Student: The target is a DUF465 domain-containing protein from an Acidobacteriota bacterium.

Target sequence: MAMSVLIGETEAREQLMASNEEFRRLAAEHQVYAEQLEKLTHRSHLSEEEKLQEITLKKKKLMLKDQMYSIVQRHRRQAEVQSR

Starting nanobody sequence: QVQLQESGGGLVQPGGSLRLSCAASGFTISRNTMGWFRQAPGKEREFVAASDYGDGDANYADSVKGRFTISTDNAKNTVYLQMNSLNSGDTAVYYCAALSIILGRGQIRGFDFYWGQGTQVTVSS

A model of the two together, with the target as the first chain:
């Protein structure tokens, strides 16, 4: 009995980056927020406005990550079906 | 023109409750982050709570977790802060704040911050 194996998440992301404009747009926005957040997380003290920035960027980054994860899993299922 | 107008402050006994409101105009709260800050006499202004998309206590200062709840009414474009089990350490001017991210050409071009004028909360016996 052969077991069915989905393509890995890394491979799926690579395929989506090449073929799916919506996924590319989400990934680019995620990277923009991640880079700005990195500047804040290396600071020992945040102003009130920087604290609100940190909270906002973390939430937007998480929302984008969840959206991208859903697209990746759908793609993995579709890739399995097409390969059969 | 963006305006944030706080209301609901006042004098309350220890253990009491208050609900603060922040009505926004010129600004859509459902698409942006809303927050509450407070400043006690002689102290720096500190973060209290931010509007949520997530769960748990990630959006509250440790000193208010479990006692304060932020919420929104998108139809009224208003954010609330429910404050329970108040103690003298909660005496402060409470400020509503809002943040928008400005994007352009796929980059963060800046942030717009807006502050209300503040509402006084005094907890005393």
């Amino acid at each position: 009995m052969a077991m069915s194996v989905l393509i890995g998440e890394t491979e799926a992301r690579e395929q989506l980056m090449a073929s799916n404009e919506e996924f590319r747009r989400l990934a680019a926005e995620h990277q923009v927020y991640a880079e700005q957040l990195e500047k804040l997380t290396h600071r020992s003290h945040l102003s009130e406005e920087e604290k609100l920035q940190e909270i906002t960027l973390k939430k937007k980054k998480l929302m984008l990550k969840d959206q991208m994860y859903s697209i990746v899993q759908r793609h993995r299922r579709q890739a399995e079906v097409q390969s059969r | 023109q963006v305006q944030l107008q706080e209301s609901g402050g006042g004098l309350v006994q220890p253990g009491g409750s208050l609900r603060l409101s922040c009505a926004a105009s010129g600004f859509t709260i459902s698409r942006n982050t809303m927050g509450w800050f407070r400043q006690a006499p002689g102290k720096e202004r500190e973060f209290v709570a931010a509007s949520d998309y997530g769960d748990g206590d990630a959006n509250y200062a440790d000193s208010v977790k479990g006692r304060f709840t932020i919420s929104t009414d998108n139809a009224k474009n208003t954010v609330y802060l429910q404050m329970n089990s108040l103690n003298s350490g909660d005496t402060a001017v409470y400020y509503c704040a809002a943040l928008s991210i400005i994007l352009g050409r796929g980059q963060i071009r800046g942030f717009d911050f807006y502050w209300g004028q503040g509402t006084q909360v005094t907890v005393s016996s």

Tutor: All structures and outcomes here are computed, from predicted complexes assessed at the interface, and none is measured.

Student: Numbering each chain sequentially, the first round gives the binder aspartate in place of Ser51 and asparagine in place of Phe113. What happens?

Tutor: Ser51, in CDR2, grazes the target's Lys59, while Phe113, in CDR3, rests against its Glu49, Leu52 and Gln53. The pair is predicted to be damaging. Asp51 forms a salt bridge with Lys59, but Asn113 holds no lasting contact, and the binder's Arg45 and Trp115 lose the target's Glu48. The new bridge probably cannot repay the loss of the ring.

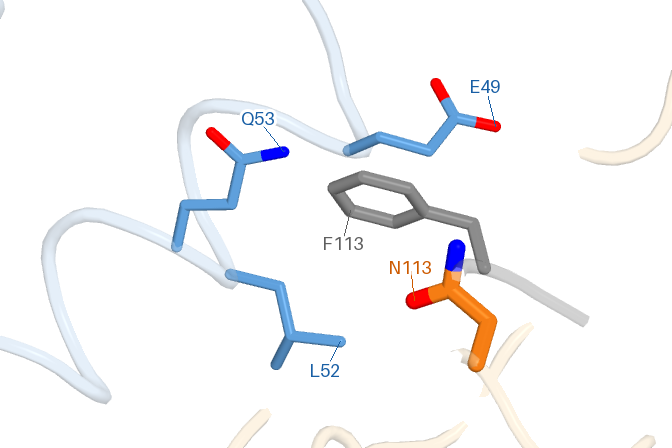
Asparagine in place of Phe113 near the target's Glu49, Leu52 and Gln53, with the old side chain gray, the new one orange and target residues blue. Throughout, dashed lines are the polar contacts of just the one model drawn; the discussion ignores those that don't recur across predictions.

Student: What about serine in place of both Leu99 and Phe111?

Tutor: In the starting design, these CDR3 residues share the target's Gln53, with Leu99 also touching Leu52 and Thr56, and Phe111 touching Gln36. Predicted affinity is far lower, and the binder cannot be placed reliably. Two small polar side chains likely remove too much hydrophobic surface, though their shares cannot be separated.

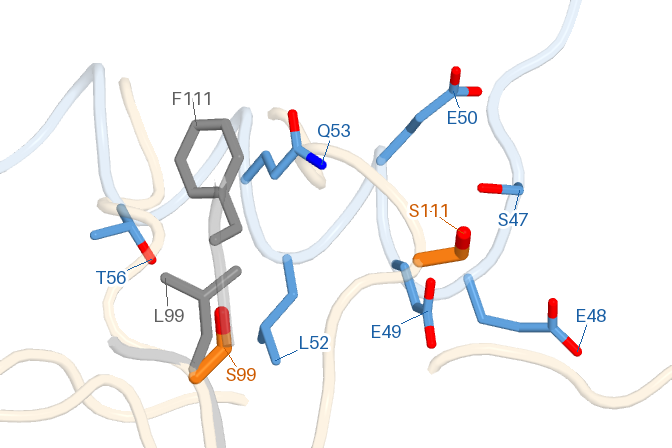
Serine in place of Leu99 and Phe111, overlaid on the earlier complex near the target's Leu52, Gln53 and Thr56.

Student: And leucine in place of Gly35, with glycine in place of Ala97?

Tutor: Both original residues only brush the target's Leu52. The mutations are computed to be unfavorable, and the binding arrangement becomes uncertain. Leucine may crowd a tight space, or glycine may loosen the base of CDR3. The starting design stays.

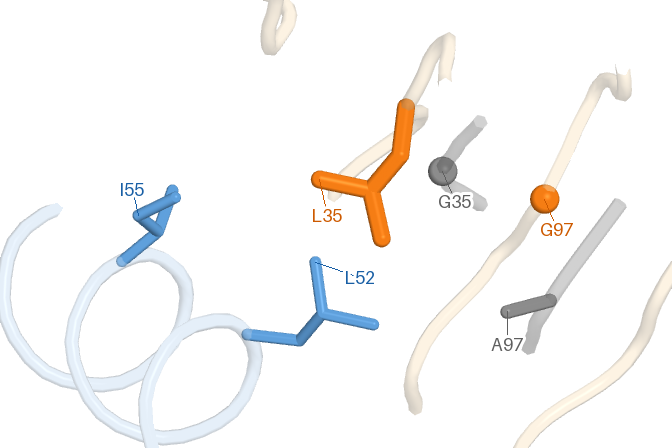
Leucine in place of Gly35 and glycine in place of Ala97, near the target's Leu52 and Ile55.

Student: How about tryptophan in place of Tyr53 and leucine in place of Ile101?

Tutor: Tyr53 lies against the target's Lys59 and Met63, and Ile101 against its Thr56 and Lys60. Predicted affinity is higher, making this the best design so far, with both mutations kept. Trp53 meets Lys60 and Met63, and Leu101 meets the target's Tyr33 and Lys60. The binder's Asp55 also gains a salt bridge with Lys59. The reshaped side chains may fit the helical surface better, but neither can be credited alone.

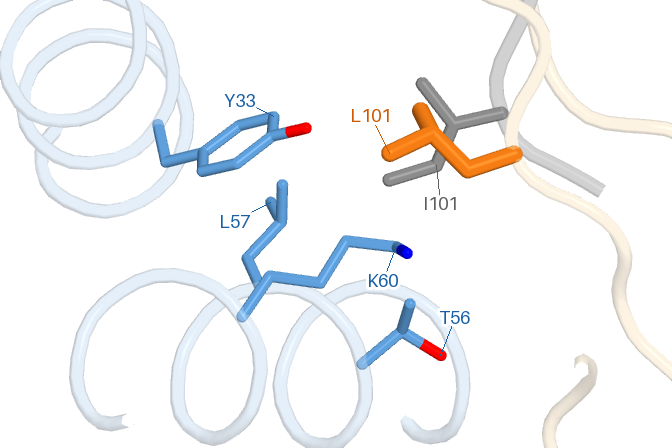
Leucine in place of Ile101, with the target's Tyr33, Thr56, Leu57 and Lys60.

Student: What comes of asparagine in place of Asp57 and lysine in place of Leu103?

Tutor: The binder's Asp57 skims the target's Lys59, and Leu103 leans on the target's Tyr33. This round is predicted to be damaging. Asn57 still skims Lys59, and Lys103 makes a salt bridge with the target's Glu29 instead of packing on Tyr33. An exposed ion pair may be worth less than hydrophobic contact, and removing a negative charge near Lys59 could also cost something.

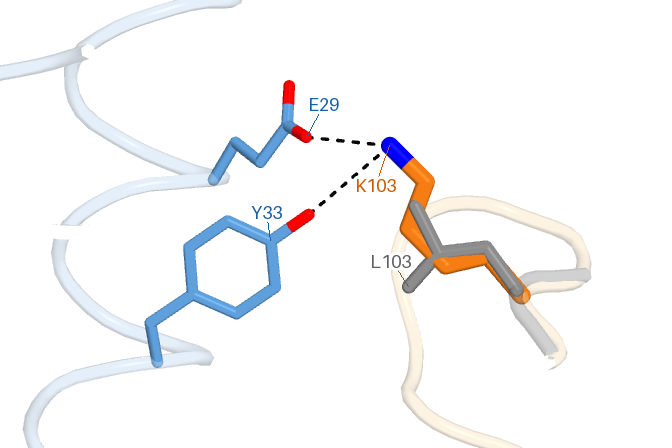
Lysine in place of Leu103, with the target's Glu29 and Tyr33.

Student: Suppose the binder has phenylalanine in place of both Asp52 and Leu103?

Tutor: Asp52 sits against the target's Lys59, and Leu103 against its Tyr33. The change is computed to be favorable, and both mutations enter the best design so far. Phe52 keeps the Lys59 contact, Phe103 spreads over the target's Glu29, Val32 and Tyr33, and the binder's Leu101 picks up Thr56. Broad rings plausibly bury more surface, including the carbon stems of lysine and glutamate.

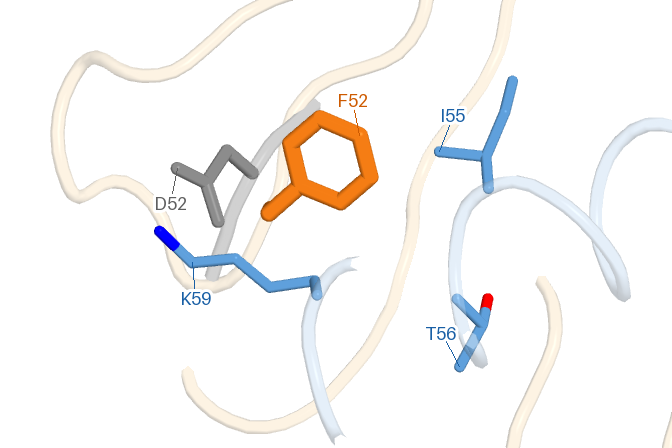
Phenylalanine in place of Asp52, with the target's Ile55, Thr56 and Lys59.

Student: What does phenylalanine in place of Trp53 do, together with isoleucine in place of Phe103?

Tutor: Trp53 now touches the target's Met63, and Phe103 covers its Glu29, Val32 and Tyr33. Predicted affinity is lower. Phe53 retains Met63, but Ile103 reaches only Tyr33, and the binder's Leu101 loses Thr56. The reduced coverage at 103 looks the likelier cause.

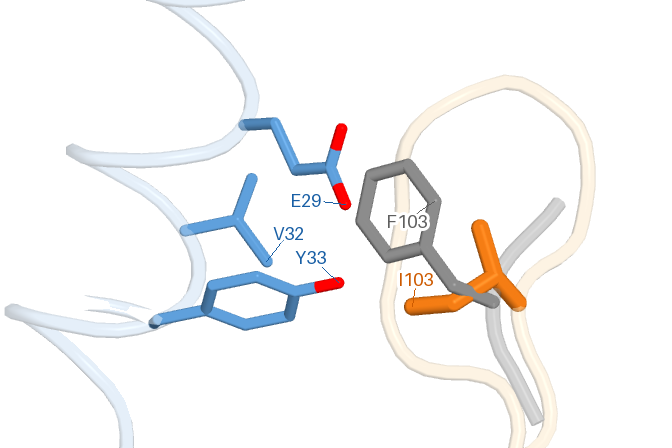
Isoleucine in place of Phe103, with the target's Glu29, Val32 and Tyr33.

Student: And serine in place of Thr28, with tyrosine in place of Asn32?

Tutor: Neither CDR1 residue has a persistent contact with the target. The pair is predicted to be tolerated, with no real gain, so it is not kept. The replacements also stay clear of the target, which probably explains the small effect, although the binder's Leu101 slips off Thr56.

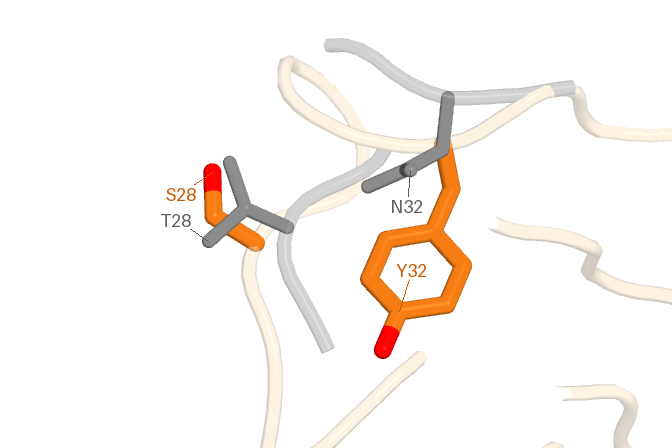
Serine in place of Thr28 and tyrosine in place of Asn32, with no target residue near enough to draw.

Student: What if phenylalanine in place of Trp53 comes with asparagine in place of Arg105?

Tutor: Trp53 contacts the target's Met63, while Arg105 has no regular partner there. Predicted affinity is essentially unchanged, and the best design so far stands. Phe53 still reaches Met63, and Asn105 stays free. Either ring seems adequate at 53, which points more firmly to Ile103 as the earlier problem.

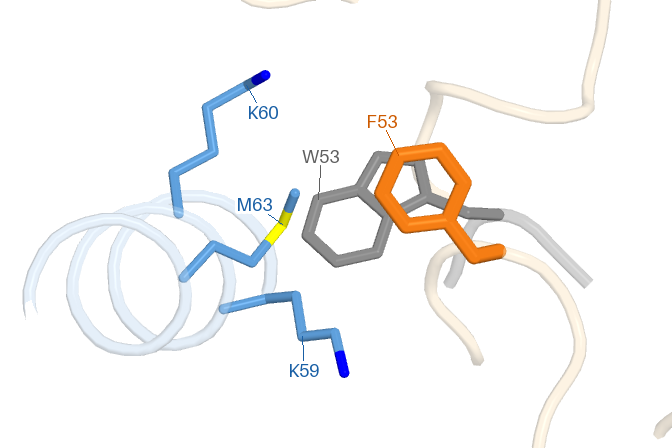
Phenylalanine in place of Trp53, with the target's Lys59, Lys60 and Met63.

Student: How does the binder fare with phenylalanine in place of Thr33 and tyrosine in place of Phe111?

Tutor: Thr33 hydrogen-bonds to the target's Thr56, and Phe111 now lies against its Gln53 and Leu57. The result is computed to be unfavorable. Phe33 touches the target's Leu52 and Ile55 but cannot make that bond, and Tyr111 keeps only Gln53. The binder's Phe37, Phe47 and Leu99 each lose a contact, while Phe113 and Trp115 gain one. Added bulk may disturb a close fit.

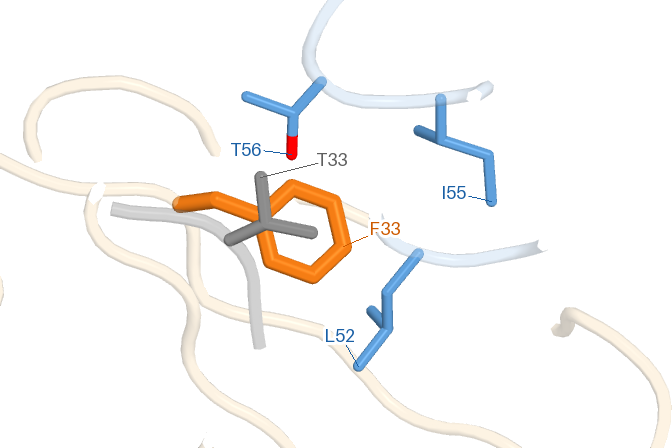
Phenylalanine in place of Thr33, with the target's Leu52, Ile55 and Thr56.

Student: What about serine in place of Thr28, with tyrosine in place of Gly104?

Tutor: Neither original residue engages the target consistently. This combination is predicted to be damaging. The new residues make no stable contacts either, so direct interactions don't explain it. Since Ser28 was tolerated earlier, I suspect Tyr104: glycine may allow a CDR3 backbone shape that tyrosine resists.

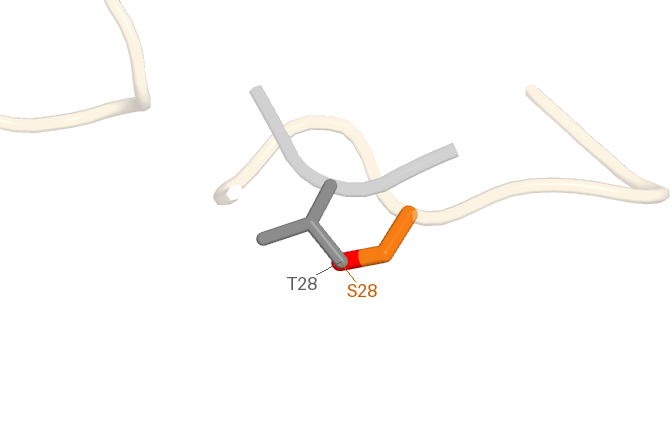
Serine in place of Thr28, with no target residue within drawing range.

Student: And methionine in place of Phe103, with aspartate in place of Phe111?

Tutor: Phe103 spans the target's Glu29, Val32 and Tyr33, and Phe111 meets its Gln53 and Leu57. Predicted affinity is much lower. Met103 preserves its neighbors, but Asp111 has no dependable contact. The binder shifts, its Phe47 leaving the target's Lys51 and Ile55, and its Leu99 leaving Leu52. Putting a charge where a ring packed is the probable cause.

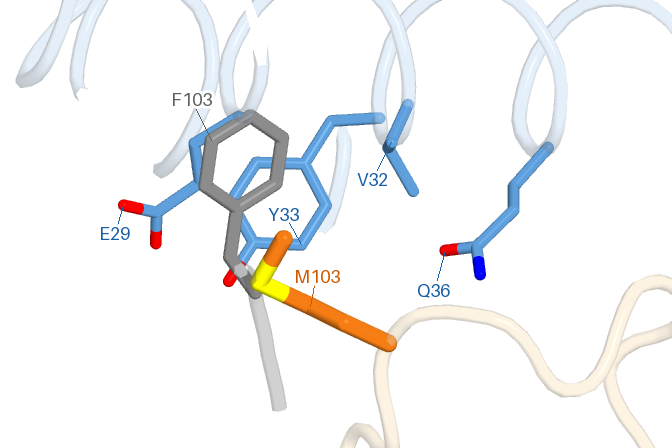
Methionine in place of Phe103, with the two binders overlaid near the target's Glu29, Val32, Tyr33 and Gln36.

Student: What follows from threonine in place of Ser100 and asparagine in place of Arg105?

Tutor: Both CDR3 positions lack steady contact with the target. The mutations are computed to be neutral and are not carried forward. The binder's Phe52 adds a contact with the target's Thr56, but the new side chains remain unengaged, which likely leaves them little influence.

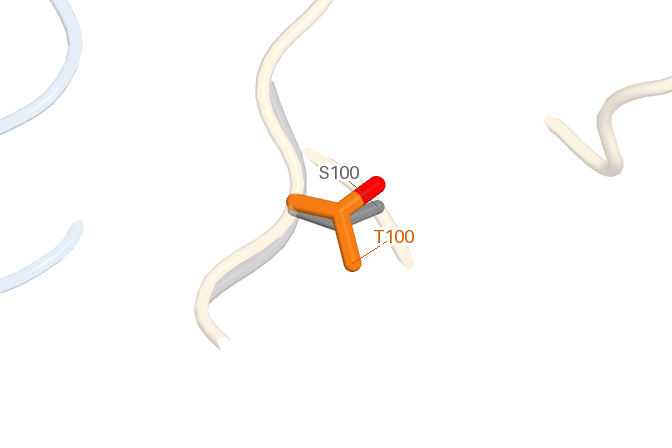
Threonine in place of Ser100, with no target residue close enough to show.

Student: How about phenylalanine in place of Leu101 and leucine in place of Ile108?

Tutor: Leu101 now touches the target's Tyr33, Thr56 and Leu57, and Ile108 its Val32, Tyr33 and Gln36. Predicted affinity is lower. Phe101 trades Leu57 for Lys60, Leu108 loses Gln36, and the binder's unchanged Phe103 loses its whole patch. These residues all cluster around Tyr33, so reshaping two may displace their neighbor.

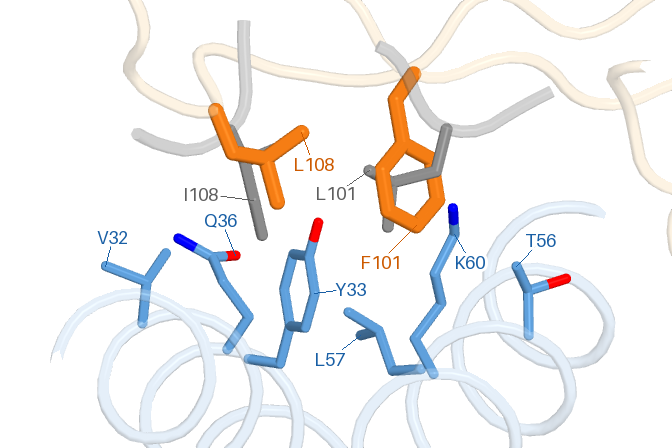
Phenylalanine in place of Leu101 and leucine in place of Ile108, near the target's Val32, Tyr33, Gln36, Thr56, Leu57 and Lys60.

Student: And lysine in place of Leu101, with alanine in place of Phe113?

Tutor: Leu101 rests on the target's Tyr33, Thr56 and Leu57, and Phe113 on its Glu48, Glu49 and Leu52. The pair is predicted to be severely damaging, and no trustworthy binding arrangement emerges. Lysine brings positive charge near the target's Lys60, and alanine removes a ring, so two hydrophobic anchors are probably weakened together.

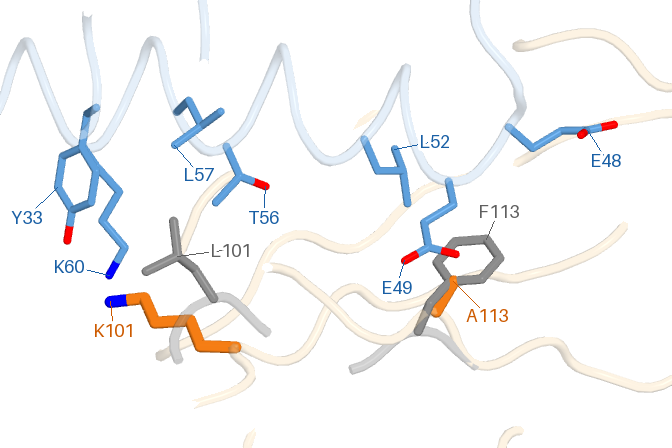
Lysine in place of Leu101 and alanine in place of Phe113, overlaid on the earlier complex near the target's Tyr33, Glu48, Glu49, Leu52, Thr56 and Leu57.

Student: What about aspartate in place of Gly56 and proline in place of Ala58?

Tutor: Neither CDR2 residue keeps contact with the target. The change is predicted to be advantageous, and both mutations are kept. The new residues make no lasting contacts themselves, but the binder's Asp57 gains a backbone hydrogen bond to the target's Lys59, and Phe52 reaches Thr56. Proline may steady the loop, and aspartate may complement nearby lysines, though either effect would be indirect.

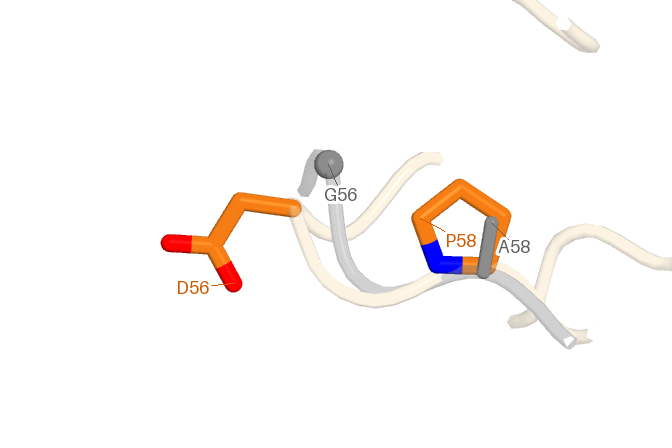
Aspartate in place of Gly56 and proline in place of Ala58, with no target residue near enough to appear.

Student: Which design is best overall?

Tutor: That last one, which carries Phe52, Trp53, Asp56, Pro58, Leu101 and Phe103. Its interface is confidently modelled, and its predicted affinity is far higher than at the start.

Final sequence: QVQLQESGGGLVQPGGSLRLSCAASGFTISRNTMGWFRQAPGKEREFVAASFWGDDDPNYADSVKGRFTISTDNAKNTVYLQMNSLNSGDTAVYYCAALSLIFGRGQIRGFDFYWGQGTQVTVSS

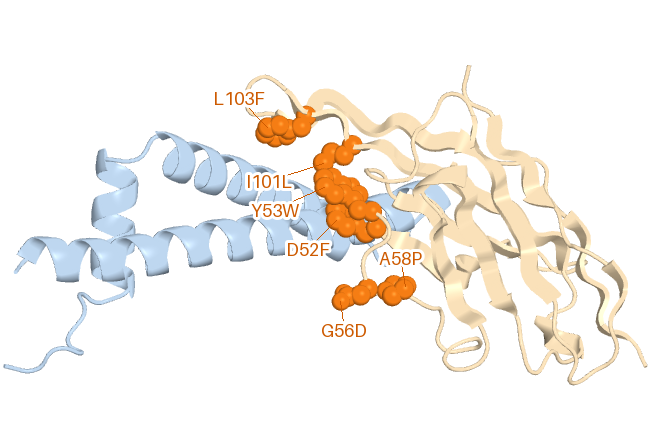
The whole final complex, with the target pale blue, the binder pale orange and side chains that differ from the start as orange spheres.

Student: So what does this target want from a binder?

Tutor: The predictions favor broad hydrophobic coverage of its helices. In the binder's CDR3, that means leucine at 99 against the target's Leu52 and Gln53, and Leu101, Phe103 and Ile108 around its Tyr33. Phenylalanines suit 111, against Gln53 and Leu57, and 113, against Glu48, Glu49 and Leu52.

In CDR2, they favor phenylalanine at 52 along the target's Thr56, Lys59, Lys60 and Met63, and tryptophan or phenylalanine at 53 against Met63. The binder's Asp55 and Asp57 pair with Lys59, perhaps supported by Asp56 and Pro58. Its small Thr33 hydrogen-bonds to the target's Thr56. From the framework, Phe37, Arg45 and Trp115 hold the target's Glu48, and Phe47 covers Lys51 and Ile55.

Because the mutations came in pairs, single-position lessons remain inferences. Still, the predictions argue against small or charged replacements for the CDR3 anchors, against giving up their packing for a salt bridge, and against extra bulk at binder positions 33, 35, 101 and 104.